# Designing a minibinder for a Sporosarcina sigma-70 region 4 protein

The target is an RNA polymerase sigma-70 region 4 domain-containing protein from Sporosarcina sp. P17b.

Target sequence: MNFLIDYWELQEEITVLEIDLKQMRLNSIDNPDIRKLEKYIAAKKNDEADFLELISKFKGIESRVLKLKYIDGLSLEQVAHSLNCGSGYIQKVHADLIGAMKNKYRGELSEFVDWRLSKITQ

Starting binder: MSLKEIEEQLKSLLEDVEASPDDISSSALESLISRLKSSVKSVDDYLENMDDEEGSEEEDDIFVMLLFSIMSSIRRIERLLIMHKANHQ

The two are predicted to dock like this:
Amino acid sequence: MNFLIDYWELQEEITVLEIDLKQMRLNSIDNPDIRKLEKYIAAKKNDEADFLELISKFKGIESRVLKLKYIDGLSLEQVAHSLNCGSGYIQKVHADLIGAMKNKYRGELSEFVDWRLSKITQ
Amino acid sequence: MSLKEIEEQLKSLLEDVEASPDDISSSALESLISRLKSSVKSVDDYLENMDDEEGSEEEDDIFVMLLFSIMSSIRRIERLLIMHKANHQ
């Protein structure tokens, strides 16, 4: 669970920074801060790549299962093969993670989306 | 509404959001937001009406991909909102 949340938070930060860059370019009349922001965004994208590489090497089984299945597109059998784990064990890890996701968002997803979108319209 | 039908709605929404120009009109942007909220409400209804019994593997996969699609749609619509505000101030 925390892996997907941490990954999504980093992706959100990069997206916001890229939007800020576009706004500065639209308003700029030769602004050196544009180059500073470009370098900052590039550093954040490098952090993203390092984060994914580090997670793939040192994360717990849960994060690796979710990445391999939903980001890399592997079946649970292929995930078990890649991780040198029993297929039944991986199926249980996956089922437990799905249950946790469903419980986390039960009755709250619409409020979460409304909250996220309201941050920008302010 | 089934999870598969919701998935089809979100795929179409994401394609339309990705194709949207930076100078999107207010009515087009409001339409995208309304479509996102409608799909999200459908997922909420699914989760509230879900029994505590295990879902099928296919339904669970669709659910996770719906969460990914919702988060991606939010980020891209946030981008459009910021650009729209900047273009009209």

Every structure and binding outcome here is computed, not measured.

## Design 1: F63Q+L67W+R79G+M83D

In the starting binder, our first incumbent, F63 lies against target M101 and K102, and L67 against target M101, Y105 and L109. R79 and M83 have no steady partners. Is this variant predicted to bind more strongly than the incumbent, or more weakly?

Far more weakly, with no reliable placement on the target. Polar glutamine and bulky tryptophan may disrupt a hydrophobic patch, though no mutation is tested alone.

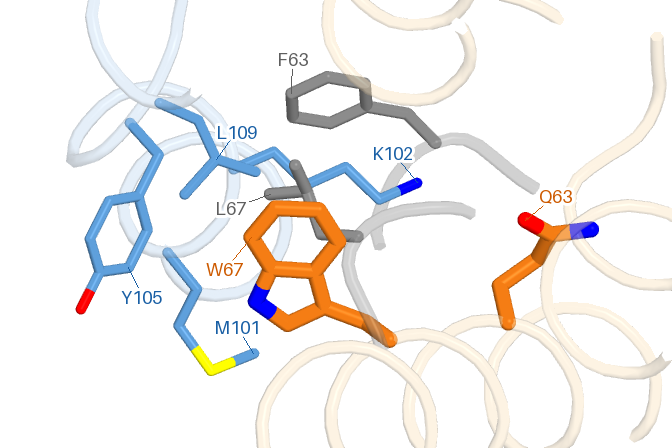
L67W and F63Q near target M101, K102, Y105 and L109, with old side chains gray, new ones orange and target residues blue. These views use one predicted model apiece and draw its polar contacts as dashes; the discussion ignores those that don't recur across predictions.

## Design 2: L36F+I74L

Binder L36 and I74 both touch target V113, and I74 also meets target R116. Is the predicted effect on affinity positive, negative or null?

Strongly negative. The modelled pose is too uncertain to explain why, and the starting binder stays.

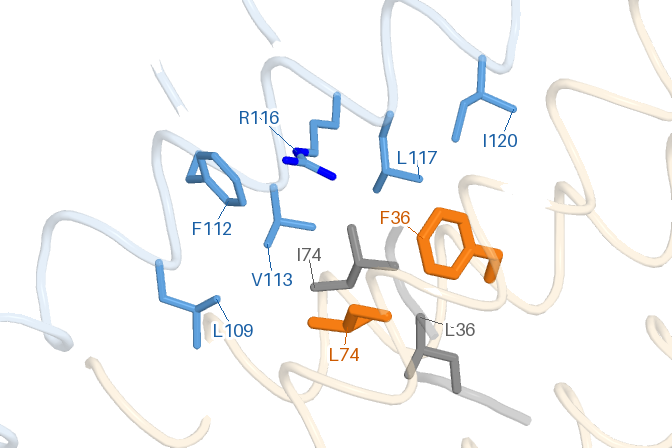
I74L and L36F near target F112, V113, R116 and L117.

## Design 3: V40S+L47D+M71S+L81I

Binder V40 contacts target L109, S110 and V113, while L47 contacts target K102, Y105 and R106. M71 meets target F112, and L81 target I120 and T121. What is the predicted binding verdict?

Unfavorable: weaker binding. The binder shifts, S40 loses target V113, D47 only grazes the surface and S71 disengages, while I81 keeps its partners. Small polar side chains probably bury too little hydrophobic surface.

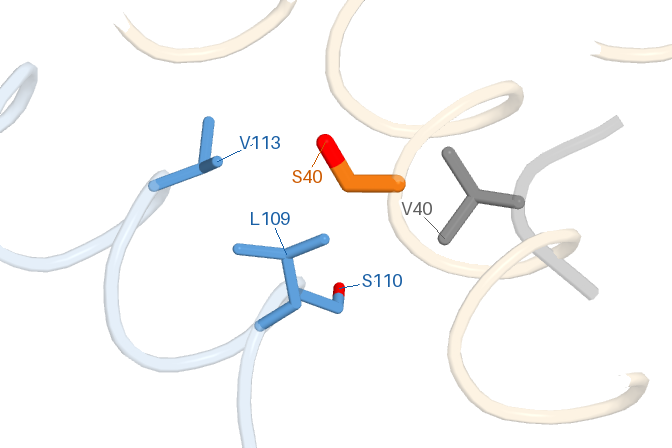
V40S beside target L109, S110 and V113.

## Design 4: M71I+L81Q

Binder M71 rests on target F112, and L81 on target I120 and T121. Is the target expected to be bound less tightly?

No, more tightly, so this becomes the incumbent. I71 now meets target D50, E53 and L54. Q81 still touches target I120 and hydrogen-bonds to the target's L117 backbone, something leucine's side chain cannot do. Either mutation could be responsible.

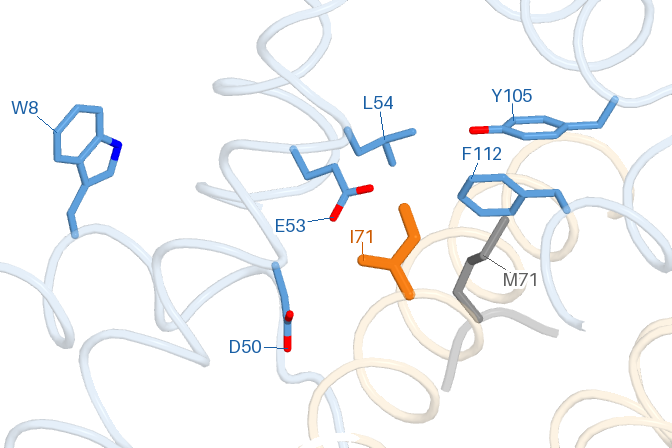
M71I with target D50, E53, L54 and F112.

## Design 5: K11E+L36A+M50V+R79K

Binder L36 touches target V113, and M50 target K102. R79 brushes target N46, and K11 has no steady partner. Does the prediction make this a stronger binder or a weaker one?

A weaker one. E11 reaches target M1 and K79 hydrogen-bonds to target N46, but A36 loses contact, V50 scarcely engages, and binder D51 loses its salt bridge to target R106. Shortening positions 36 and 50 may cost more than the additions repay.

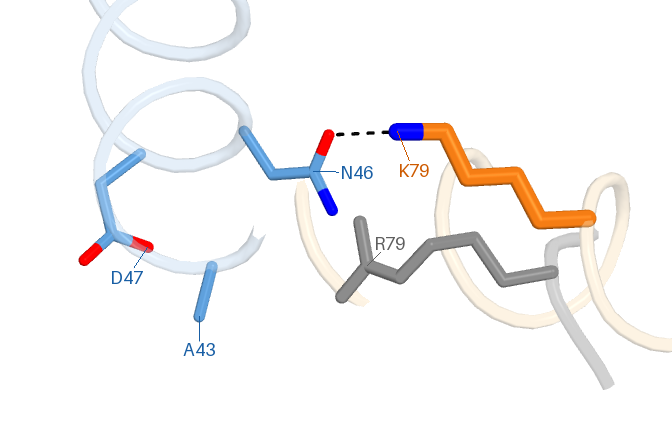
R79K near target A43, N46 and D47.

## Design 6: V40I+D60Y

Binder V40 sits against target L109, S110 and V113. D60 touches target I98 and forms a salt bridge with target K102. Is modelled affinity raised, lowered or unchanged?

Lowered. I40 keeps the same partners, and Y60 spreads across target H94, A95 and I98. However, the bridge to target K102 disappears, as does binder D51's to target R106, possibly leaving these positive charges poorly compensated.

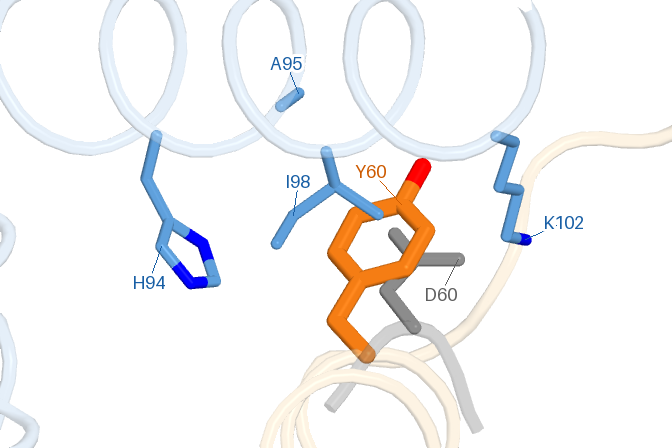
D60Y with target H94, A95, I98 and K102.

## Design 7: L36F+M50E+D60Y+L66V

Binder L36 meets target V113, M50 meets target K102, and D60 contacts target I98 and K102. L66 has no steady partner. What verdict does the prediction give?

Favorable: stronger binding, and all four mutations carry forward. F36 spans target V113 and L117, Y60 covers target H94, A95 and I98, and V66 remains unengaged. E50 forms salt bridges with target K102 and R106, plausibly supplying the charge pairing that design 6 lacked. Both L36F and D60Y appeared in weaker designs, so context seems to matter.

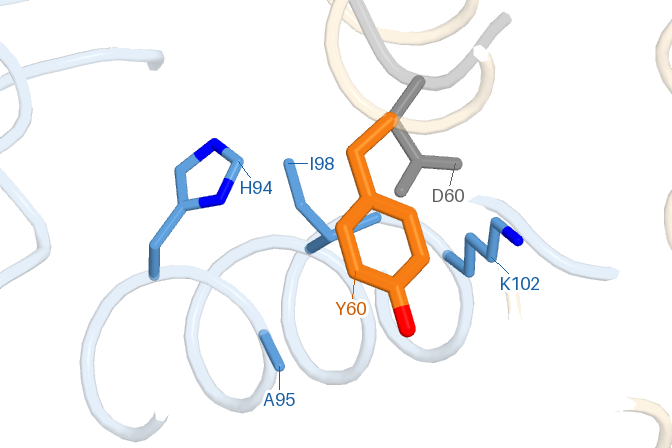
D60Y beside target H94, A95, I98 and K102.

## Design 8: K37R+K41N+E50I+E78F

Salt bridges join binder K37 to target D114, E50 to target K102 and R106, and E78 to target R116. K41 skims target S110. Will the modelled grip on the target loosen?

Yes, greatly. R37 keeps its bridge and N41 hydrogen-bonds to target S110. I50 touches target K102, and F78 target K119 and I120, but neither can pair with a charge. Losing both glutamates is the likely cost.

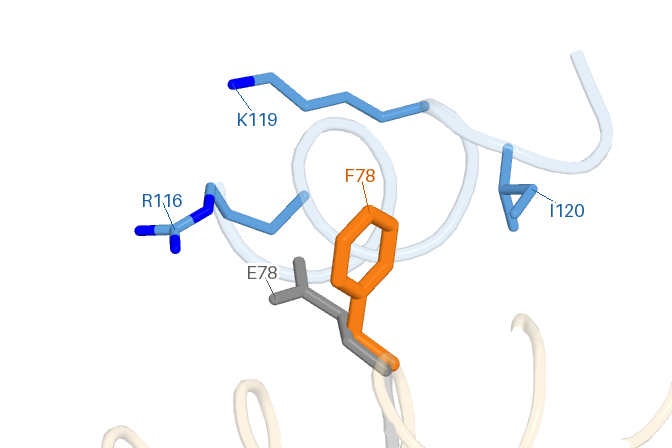
E78F near target R116, K119 and I120, with the old binder superimposed on the new pose.

## Design 9: V40H+F63R+I70M+I77Y

Binder V40 contacts target L109, S110 and V113, and F63 target M101 and K102. I70 grazes target L109 and V113, while I77 meets target L117. Should we expect a stronger binder or a weaker one?

A far weaker one, without a dependable pose. Arginine would bring positive charge beside target K102, and both replacements of F63 accompany large losses, although neither is isolated.

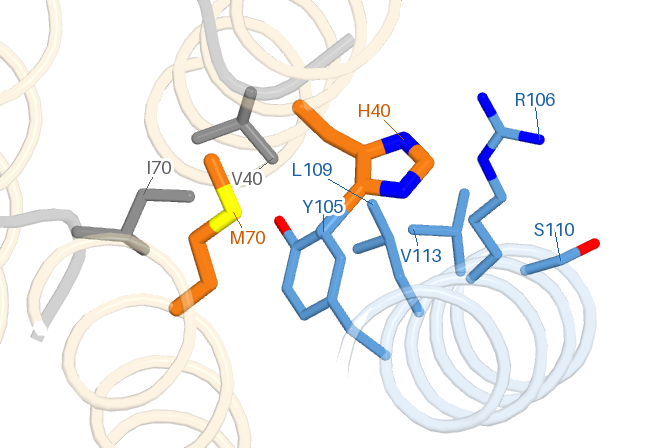
V40H and I70M near target Y105, L109, S110 and V113.

## Design 10: V40I+R75A

Binder V40 lies against target L109, S110 and V113, while R75 has no steady partner in this incumbent. Is the computed effect on affinity positive, negative or null?

Positive, making this the incumbent. I40 keeps the same partners, and A75 lightly brushes target E12 and V16. Binder L67 trades target L54 and M101 for I5, and binder Y46 hydrogen-bonds to target K102. Removing the long arginine may let the third helix settle differently, but isoleucine could also contribute.

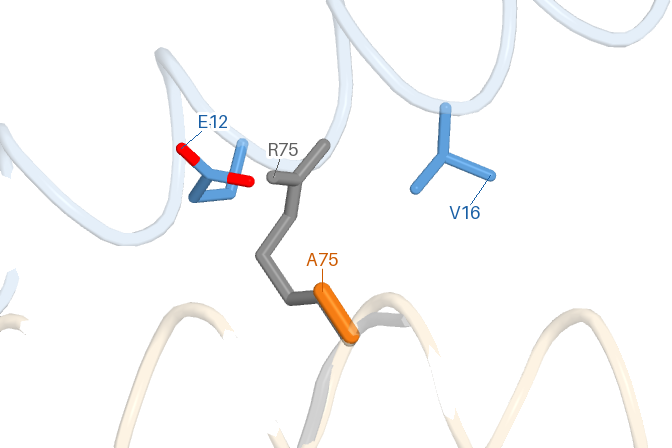
R75A near target E12 and V16, with the old binder superimposed on the new pose.

## Design 11: I40H+Y60S

Binder I40 contacts target L109, S110 and V113, and Y60 covers target H94, A95 and I98. How does predicted binding fare?

It weakens. H40 hydrogen-bonds to target Y105 and D114 but leaves L109, and S60 retains only target I98. The pose moves, breaking binder K37's bridge to target D114. The new hydrogen bonds apparently do not repay these losses.

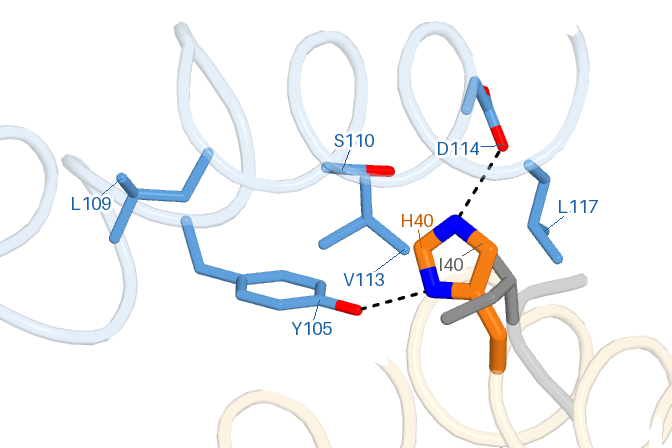
I40H among target Y105, L109, S110, V113 and D114.

## Design 12: E57L+F68A

Binder E57 forms a salt bridge with target K69 and hydrogen-bonds to the target's L76 backbone. F68 rests against target L4 and W8. Is the target predicted to be held less tightly?

Yes, less tightly. L57 touches target L76 but makes neither polar interaction, and A68 keeps only target W8. Both the lost carboxylate and the lost ring could matter.

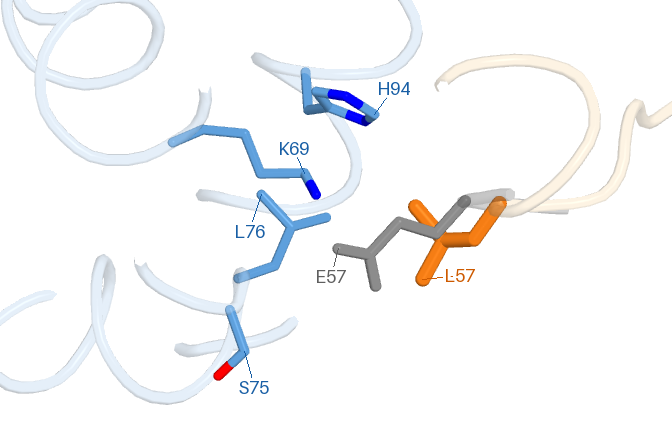
E57L near target K69, S75 and L76.

## Design 13: I40V+F68M+A75R+I82V

Binder I40 meets target L109, S110 and V113, and F68 target L4 and W8. A75 skims target E12 and V16, and I82 touches target I120. Is the modelled binding stronger or weaker?

Weaker. V40 and V82 keep their partners, but M68 moves to target D50, F51 and L54, and R75 pairs with target D50. Binder L67 and I71 lose target I5 and W8 respectively, suggesting that this face is the preferable seat.

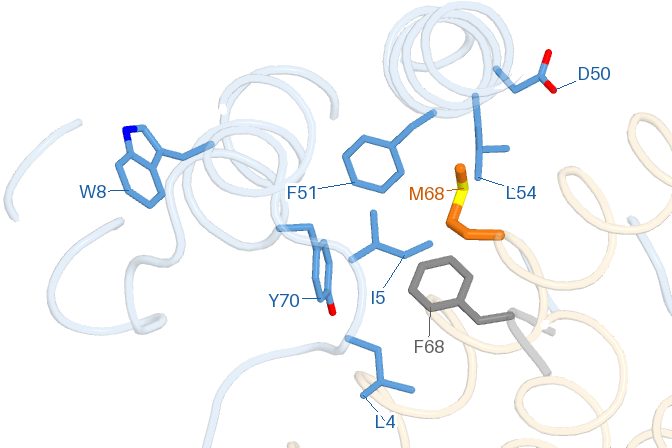
F68M with target L4, W8, D50, F51 and L54.

## Design 14: I40V+D44E

Binder I40 contacts target L109, S110 and V113, while D44 hydrogen-bonds to target S110's side chain and backbone. Does predicted affinity rise, fall or hold?

It roughly holds, and the incumbent stays. V40 keeps the same partners, while E44 preserves the hydrogen bonds and adds one to the target's L109 backbone. These conservative swaps seem tolerated, hinting that R75A mattered more than V40I in design 10.

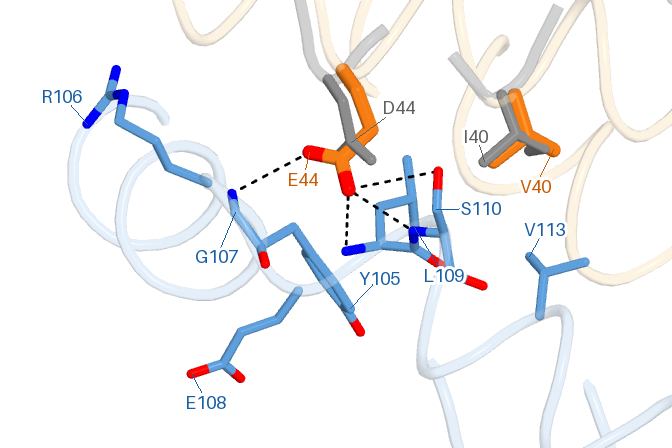
D44E and I40V near target G107, L109, S110 and V113.

## Design 15: V64W+M65Y

Binder V64 sits against target Y70, which binder M65 only brushes. What is the computed binding verdict?

Unfavorable: weaker binding. W64 reaches a broad patch including target L54, I55, F58 and M101, and Y65 meets target D6 and Y70. Yet the binder shifts, and its F68 and I71 leave target W8. The large rings probably push the helix out of its seat.

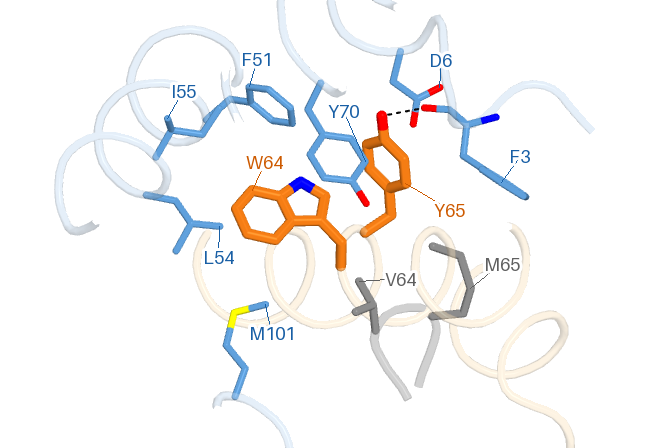
V64W and M65Y near target D6, L54, I55, Y70 and M101.

## Design 16: F36V+K41E+L47V+E57R

Binder F36 covers target V113 and L117, and K41 grazes target S110. L47 contacts target K102, Y105 and R106, and E57 pairs with target K69. Is looser binding expected?

Yes, much looser. The pose shifts, V36 and E41 make little or no contact, V47 loses target K102, and R57 turns to target Q91. Smaller hydrophobic side chains and a reversed charge beside target K69 are plausible causes.

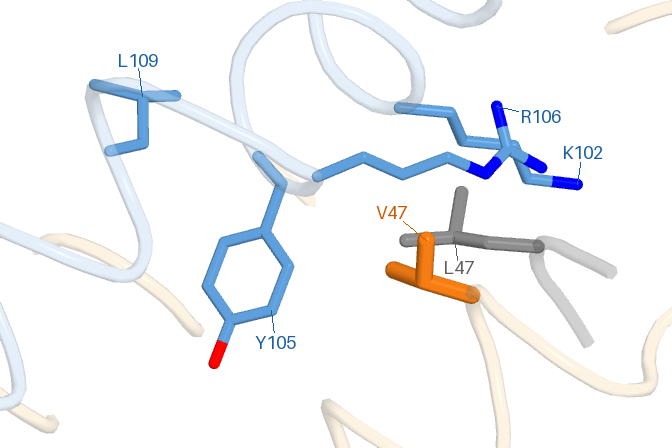
L47V beside target K102, Y105 and R106.

## Design 17: E50D+M83I

Binder E50 forms salt bridges with target K102 and R106, and M83 just reaches target D20. Is this variant predicted to be stronger or weaker?

Weaker. D50 keeps both bridges, I83 has no steady partner, and binder S72 loses its hydrogen bond to target E12. Aspartate's shorter reach may matter, but the contacts give no clear explanation.

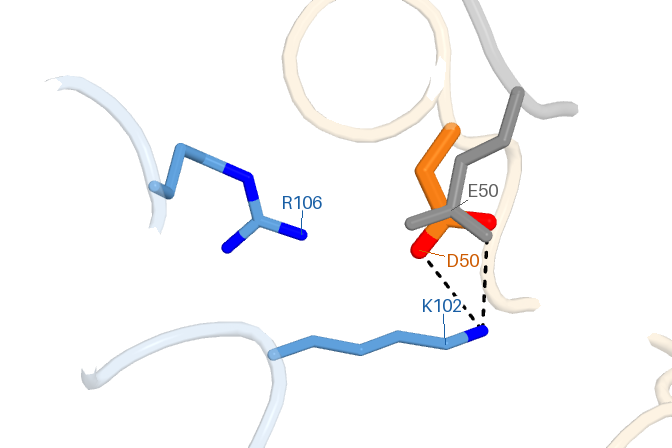
E50D with target K102 and R106.

## What the predictions favor

Design 10 is the best overall, predicted to bind far more strongly than the start, with a confidently modelled interface. It carries L36F+V40I+M50E+D60Y+L66V+M71I+R75A+L81Q.

Final binder: MSLKEIEEQLKSLLEDVEASPDDISSSALESLISRFKSSIKSVDDYLENEDDEEGSEEEYDIFVMVLFSIISSIARIERLQIMHKANHQ

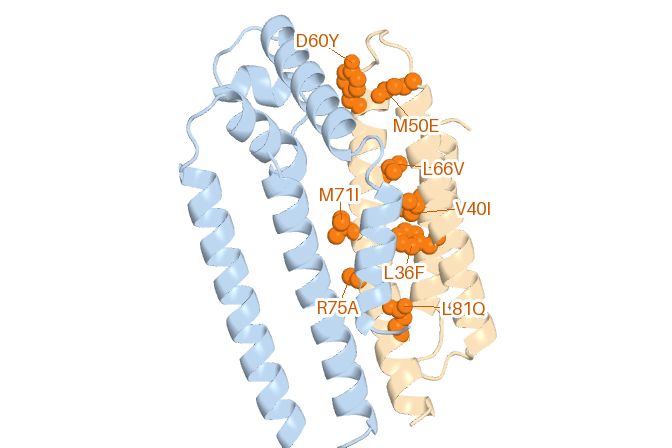
The final complex, with the target pale blue, the binder pale orange and side chains that differ from the start as orange spheres.

Because mutations come in groups, each preference is an inference. The predictions favor hydrophobic side chains along the binder's second helix: F36 against target V113 and L117, isoleucine or valine at 40 against target L109 and V113, and L47 against target Y105. On the third helix, they favor Y60 over target H94, A95 and I98, F63 against target M101, and L67, F68 and I71 around target L4, I5 and W8. Compact residues appear to suit binder positions 64 and 75.

Around this core, the favored binder offers E50 to target K102 and R106, E57 and D61 to target K69, E78 to target R116, and K37 to target D114. Its R76 and R79 pair with target E12 and D20. Aspartate or glutamate at 44 hydrogen-bonds to target S110, and Q81 to the target's L117 backbone.

The predictions argue against shrinking the hydrophobic anchors or putting polar residues at 40, 47 or 63, against removing the glutamates at 50, 57 and 78, and against crowding 64 and 65 with large rings.